Designing a small helical binder for a DUF2087 domain-containing protein

A binder for the DUF2087 domain-containing protein of Microbacterium faced a mixed surface. The site was largely helical, with aromatic and aliphatic side chains lying among acidic and basic ones, so a partner had to cover nonpolar patches without stranding charges away from water. All structures and binding outcomes described here came from computation, and none was measured.

The target sequence was: MSENSWRGIVAALADDRAREVYAHLVLGDSIDMALAPLSPGRRRRVLDTLQSARLVAPIDGGWRVEAEVFRSALAAVPSAVRPAGVDRFFANGRLTVYPSRAADREAVLAHIAERLMTPGRTVTETEVTEKLAVMVDDPVSMRRHLVDAGLLVRSRDGRVYRLAP

The starting binder, 85 residues long, was: DKHEEIVDFLKSFIIDLIEVLEYLDENDLTSNPKLVDDLSEEVRIQLADLAEFAQQADDMTEEEFQAAIAEIKASMEEVKERFMQ

Computed backbone of the complex, before any changes:
């Protein structure tokens, strides 16, 4: 059950000392540099805290960050090469992640728009929502994103949509 | 100097992540496996990008460095908005 692992991560990283040590390790700093401000007893407690949360693991000569604690996708990642570009945000033709970076969002929106309908066609709000529901979990929000991005144009009376020219 | 600035920035990102996780827990959303998977993948991407940025920072001009920091900060704020509706 992943519910408890997230609570454990929060508890570990809410500790100011553990958070600072973790940040250093993420950036590739040596364990000695990361632990330098701490007394020997606190070093052990901080490492135990981070290790118990599965944020770090001991290795020969040091400690490493366990990126897998955040990754749900090990079971969902296909054995094939991972898609590049905009395709990395899709699985089976459906959007799995709405990107946080603006350039990635623009690519995703363009990708959806070019698959949505034939240019020059006008469709109803119901039709566009049905078409988007094939590709996304929240077609109402996606429709708004496409309009805001200038890729989809809503008629003045709000009843029909078409791709922007 | 740049390295210490990135360390401080990552500490701030982690505090924001804690806020997102507490929000999801308070709203009973942590049992949604897709939402948790999406957030986990976003965190992995952000941490990898910061680690790579830290390796490249000394080769940047101050203008390039500050622009990259600003872009990463904006991306992280958008993560907060996306998951804390």
């Amino acid at each position: 059950m992943s519910e408890n692992s997230w609570r454990g991560i929060v508890a570990a990283l809410a500790d100011d000392r553990a958070r600072e040590v973790y940040a250093h390790l993420v950036l590739g700093d040596s364990i000695d540099m990361a632990l330098a401000p701490l007394s020997p007893g606190r070093r052990r407690r901080v490492l135990d805290t981070l290790q118990s949360a599965r944020l770090v693991a001991p290795i020969d000569g040091g400690w490493r960050v366990e990126a897998e604690v955040f990754r749900s996708a090990l079971a969902a990642v296909p054995s094939a090469v991972r898609p590049a570009g905009v395709d990395r945000f899709f699985a089976n033709g459906r959007l799995t992640v709405y990107p946080s970076r603006a350039a990635d969002r623009e690519a995703v929106l363009a990708h959806i728009a070019e698959r949505l309908m034939t240019p020059g066609r006008t469709v109803t709000e119901t039709e566009v929502t049905e078409k988007l529901a094939v590709m996304v979990d929240d077609p109402v929000s996606m429709r708004r994103h496409l309009v805001d991005a200038g890729l989809l144009v809503r008629s003045r009376d709000g009843r029909v949509y078409r791709l922007a020219p | 100097d740049k390295h210490e600035e990135i360390v401080d920035f990552l500490k701030s990102f982690i505090i924001d992540l804690i806020e997102v996780l507490e929000y999801l827990d308070e709203n009973d959303l942590t049992s949604n496996p897709k939402l948790v998977d999406d957030l986990s993948e976003e965190v992995r991407i952000q941490l990898a990008d910061l680690a790579e940025f830290a390796q490249q920072a000394d080769d940047m001009t101050e203008e390039e460095f500050q622009a990259a920091i600003a872009e990463i900060k904006a991306s992280m704020e958008e993560v907060k908005e996306r998951f804390m509706q």

The binder's first helix lay along the target from L27 and D29 at one end to W6 and R7 at the other, while its second helix met target V26, L27, F70 and R71. Each mutant was made from the best design so far and compared with it.

The first mutant combined I15T and E42L. Binder I15 had packed against target R19, while E42 had no lasting contact. The predicted outcome was a large loss, with no reliable bound structure. Threonine may have offered too little nonpolar surface to the arginine's hydrocarbon stem, although either mutation could have been responsible.

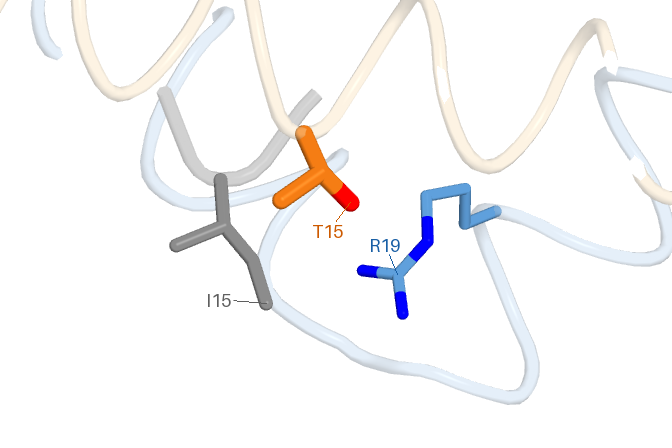
I15T is shown near target R19, with the old side chain gray, the new one orange and the target blue. In every panel, a dashed line is a polar contact in that particular model; a bond that most other predictions lack is treated as absent in the text.

The next mutant carried R44N, in the second helix, and S75D, in the third. Neither original residue touched the target consistently. When we introduced the pair, we saw tighter predicted binding, and both were kept. N44 formed a hydrogen bond to the backbone of target A67, while D75 stayed out of contact. A short amide suits an exposed backbone group, which made N44 the more plausible contributor, but it was not tested alone.

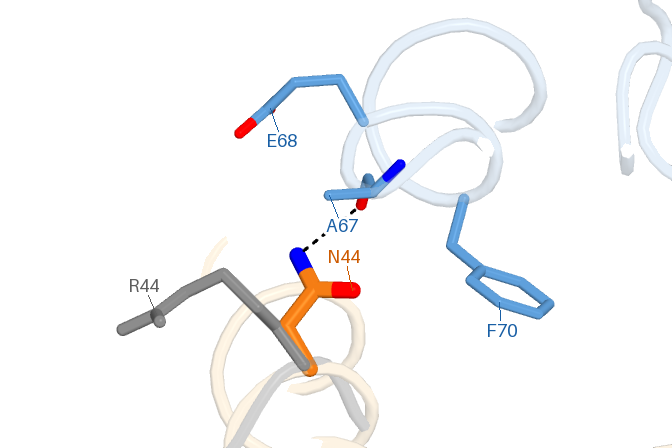
R44N is shown near target A67, E68 and F70, with the old binder laid onto the new pose.

K11R and L21M came next. Binder K11 had packed against target E20 and formed a salt bridge with it, and L21 had rested on target W6, V10 and L74. With these swapped in, the design was predicted to be a far weaker binder, and its placement became uncertain. Both mutations preserved chemical class, so shape or flexibility may have mattered, but their effects could not be separated.

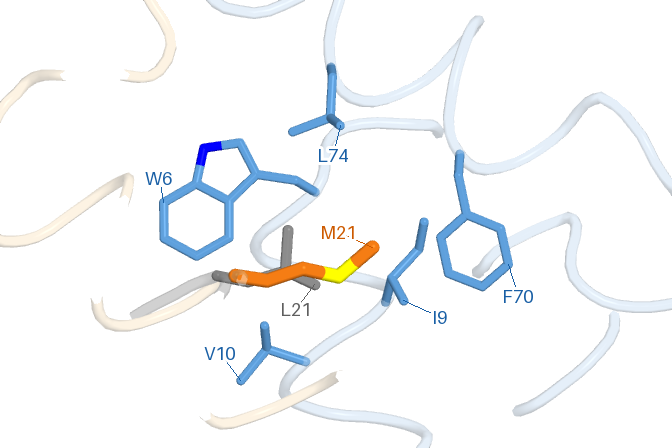
L21M is shown near target W6, I9, V10, F70 and L74, with the variant laid onto the earlier pose.

D49E lengthened an acidic side chain in the second helix that had no stable contact. This mutant's predicted binding paralleled that of the best design so far, and it was not kept. E49 also stayed clear of the target, so the extra methylene presumably had nothing to act on.

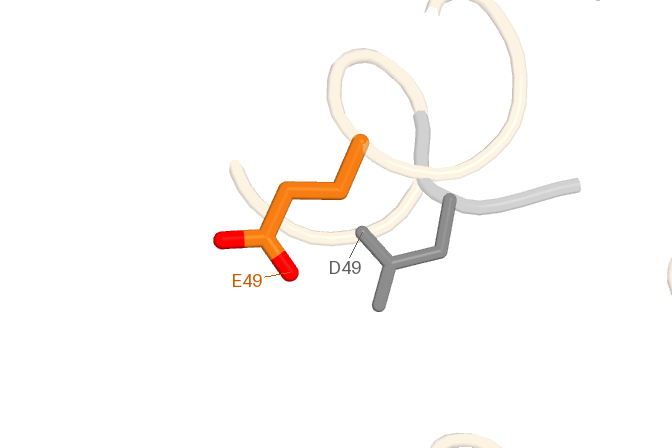
D49E is shown, with no target residue close enough to be drawn.

I6Y and D37Y replaced a binder isoleucine that packed on target L27 and an aspartate that paired with target R71. Predicted binding was severely impaired, and no dependable pose emerged. Crowding near L27, loss of the salt bridge, or both could have explained this.

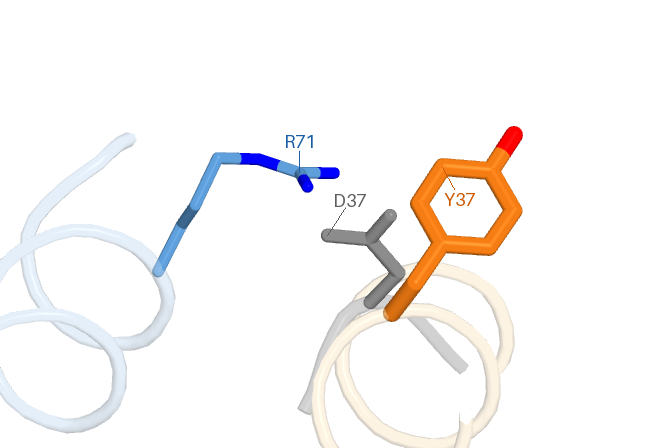
D37Y is shown near target R71, with the variant laid onto the earlier pose.

L21F and D25L changed neighboring turns of the first helix. L21 had touched target W6, V10 and L74, while D25 lay against target W6 and formed a salt bridge with R7. The predicted outcome was an improvement, and both mutations joined the best design so far. The binder shifted, placing F21 against target W6, F70 and L74, and L25 against W6, L74 and V77. Binder E22 also gained a hydrogen bond to target W6, the K11 backbone gained one to R19, and A51 reached L27. Fuller coverage of the nonpolar patch probably outweighed the lost salt bridge, though the credit belonged to the pair.

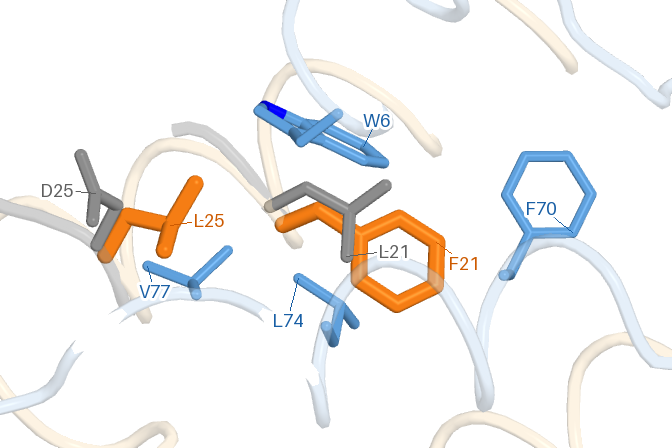
L21F and D25L are shown near target W6, F70, L74 and V77, with the old binder laid onto the new pose.

K11L altered the lysine that now packed on target R19 and E20, bonding to the former through its backbone and to the latter through its charge. On introducing it, we saw looser predicted binding. In a shifted pose, L11 touched target R19, E20 and A23, but the salt bridge and backbone hydrogen bond were gone. Nonpolar packing apparently could not replace them. Since the earlier mutant containing K11R had also fared poorly, positive charge alone might not suffice either.

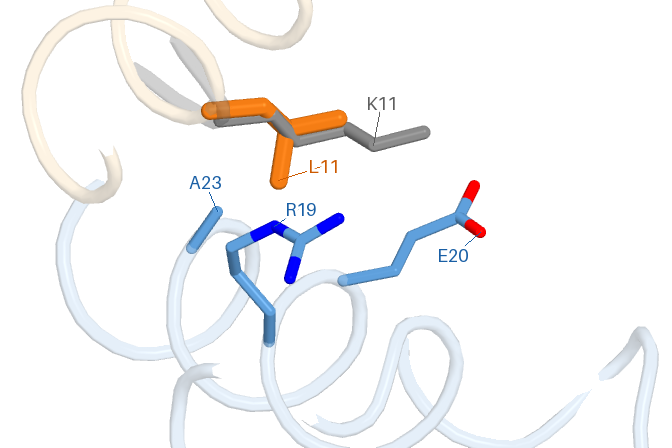
K11L is shown near target R19, E20 and A23, with the old binder laid onto the new pose.

I15G and D28P changed the isoleucine against target R19 and a loop aspartate that formed a salt bridge with target R82. With these swapped in, the design ended up a much weaker binder in the prediction. The pose moved, G15 hardly reached R19, and P28 had no lasting contact. Glycine removes packing surface and tends to destabilize helices, while proline restricts a loop, so either could have contributed.

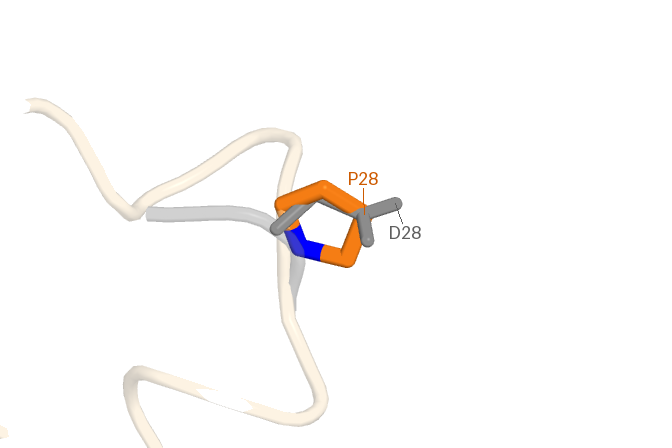
D28P is shown with the old binder laid onto the new pose and no target residue close enough to be drawn.

I14P and E22I both fell in the first helix, where I14 had nestled among target L13, R19 and Y22, and E22 had hydrogen-bonded to target W6. This mutant's predicted binding fell far below that of the best design so far, with no trustworthy pose. Proline lacks the amide hydrogen that a helix needs and was the obvious suspect, but isoleucine also removed a hydrogen-bond acceptor.

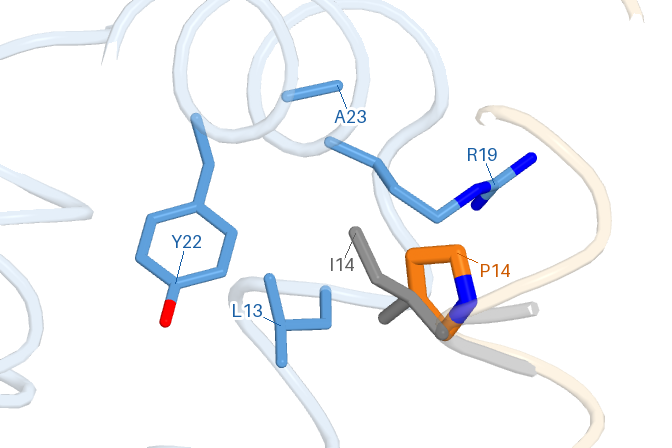
I14P is shown near target L13, R19, Y22 and A23, with the variant laid onto the earlier pose.

H3F was then paired with I15D. Binder H3 had touched target L27 and hydrogen-bonded to D29, and I15 had covered target R19. Predicted binding was badly impaired, and the binder could not be placed with confidence. Phenylalanine could not supply histidine's hydrogen bond, and an acid near R19 brought no rescue. Every replacement of I15 had accompanied a large loss, suggesting a need for nonpolar bulk, though always alongside another mutation.

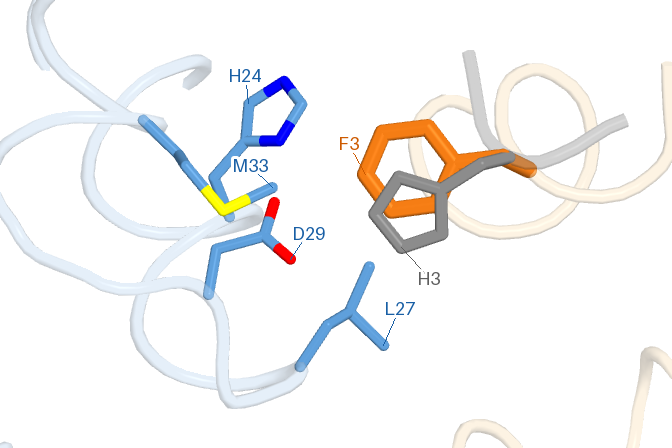
H3F is shown near target H24, L27, D29 and M33.

V7A and E22A trimmed the binder residues that packed on target H24 and hydrogen-bonded to target W6, respectively. The computed outcome was a large loss. A7 only grazed target A23, H24 and L27, and A22 lost steady contact. Binder L25 and A51 also lost their packing on target L74 and L27. Shortening side chains near both ends of the helix may have loosened its whole fit.

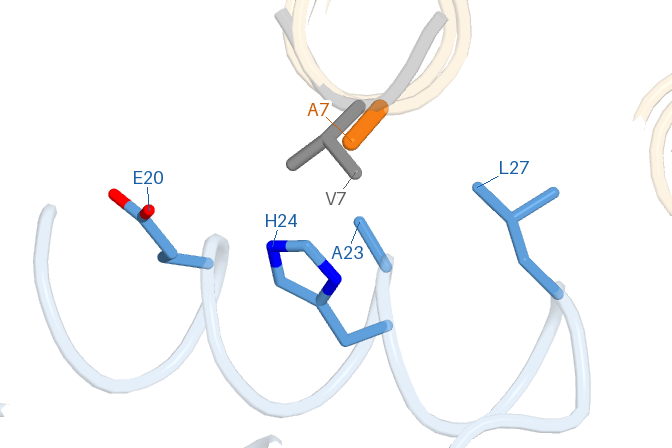
V7A is shown near target E20, A23, H24 and L27.

A54G removed a methyl group in the second helix that had touched target L27. When we introduced it, the model gave looser binding. G54 made no steady contact, binder A51 lost L27 too, and the hydrogen bonds from binder K11 to target R19 and E22 to W6 disappeared. Alanine probably contributed both packing and helix stability.

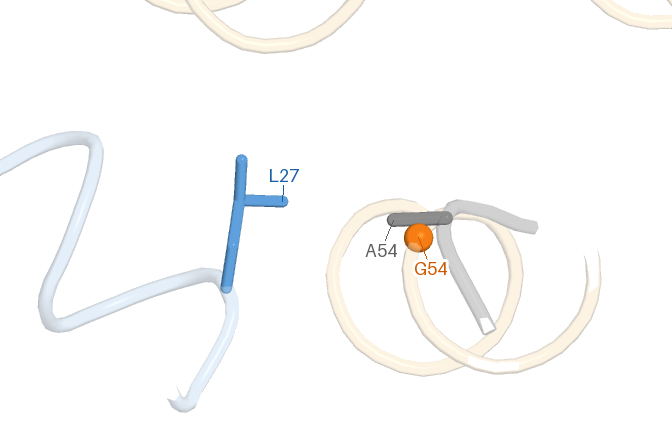
A54G is shown near target L27.

V36F enlarged a second-helix residue that rested on target L74. With it swapped in, the design was predicted to bind about as well as the best design so far, and the mutation was dropped. F36 reached target E3 and W6, but the pose shifted, and binder F21 traded target F70 and L74 for R7 and V10. The gains and losses seemed to cancel.

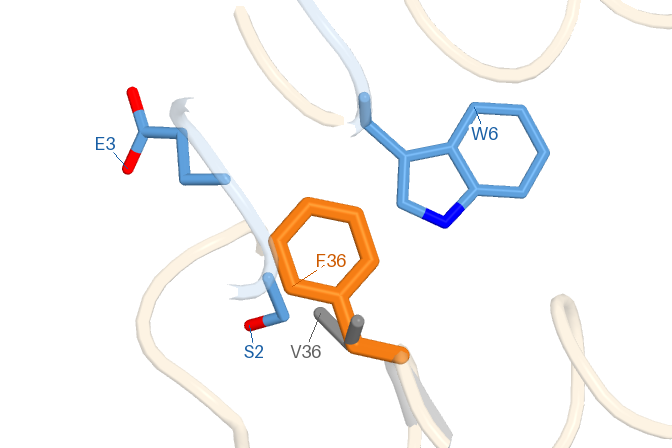
V36F is shown near target S2, E3 and W6, with the old binder laid onto the new pose.

L47F enlarged another second-helix residue, which had packed on target V26. This mutant outperformed the best design so far in predicted binding and replaced it. F47 retained V26 and added target Y22, although binder H3 lost its contact with target L27. The ring probably filled space beside the tyrosine that leucine could not reach.

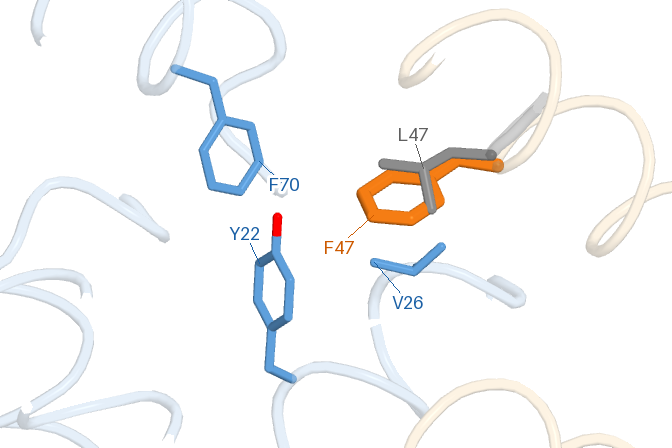
L47F is shown near target Y22, V26 and F70.

D28G removed the loop aspartate's side chain, which by then only brushed target V81 and R82. Predicted binding was essentially preserved, and the mutation was not kept. G28 had no steady contact, while binder D37 gained packing on target R71. The aspartate thus seemed dispensable, hinting that the earlier loss with I15G and D28P came from the glycine at 15 or from proline's rigidity.

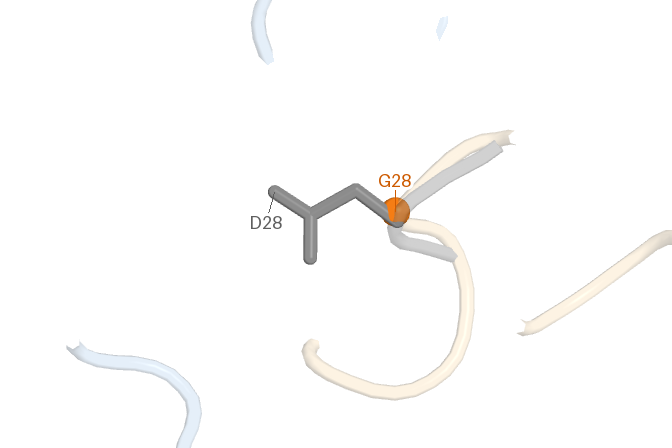
D28G is shown with the old binder laid onto the new pose and no target residue close enough to be drawn.

The best design overall carried L21F, D25L, R44N, L47F and S75D. It was predicted to bind far better than the starting design, with a confidently modelled interface.

Its sequence was: DKHEEIVDFLKSFIIDLIEVFEYLLENDLTSNPKLVDDLSEEVNIQFADLAEFAQQADDMTEEEFQAAIAEIKADMEEVKERFMQ

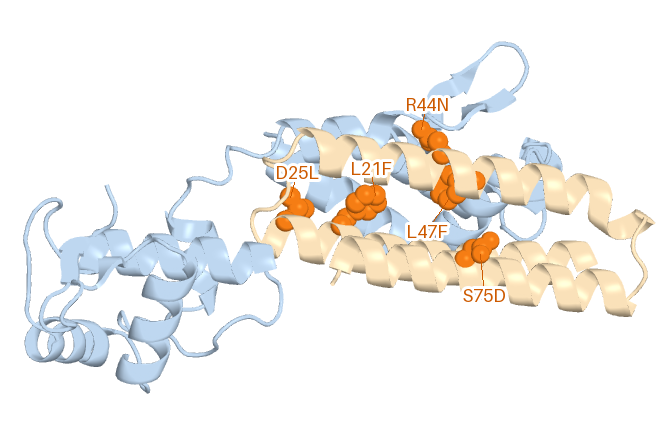
The final complex is shown with the target pale blue, the binder pale orange and the side chains that differ from the start as orange spheres.

The predictions favored a binder that covered the target's nonpolar patches with large hydrophobic side chains: F21 and L25 over target W6, F70, L74 and V77, and F47 against target Y22 and V26. Aliphatic residues at binder positions 6, 7, 10, 14, 15 and 18 filled out the first helix's face, and alanines at 51 and 54 suited the approach to target L27. The favored polar contacts were binder K11 with target D16 and E20, H3 with D29, E22 with W6, and S40 with the R71 backbone. Asparagine at 44 arrived with a predicted gain, although its hydrogen bond was not among the final contacts.

The predictions argued against glycine or proline in the contacting helices, shrinking the aliphatic contacts, and replacing K11 or the other polar partners of the first helix with nonpolar residues, though much of that evidence came from paired mutations. The single changes at binder positions 28, 36 and 49 made little difference. Added bulk was favored where it extended an existing contact without displacing the rest of the interface.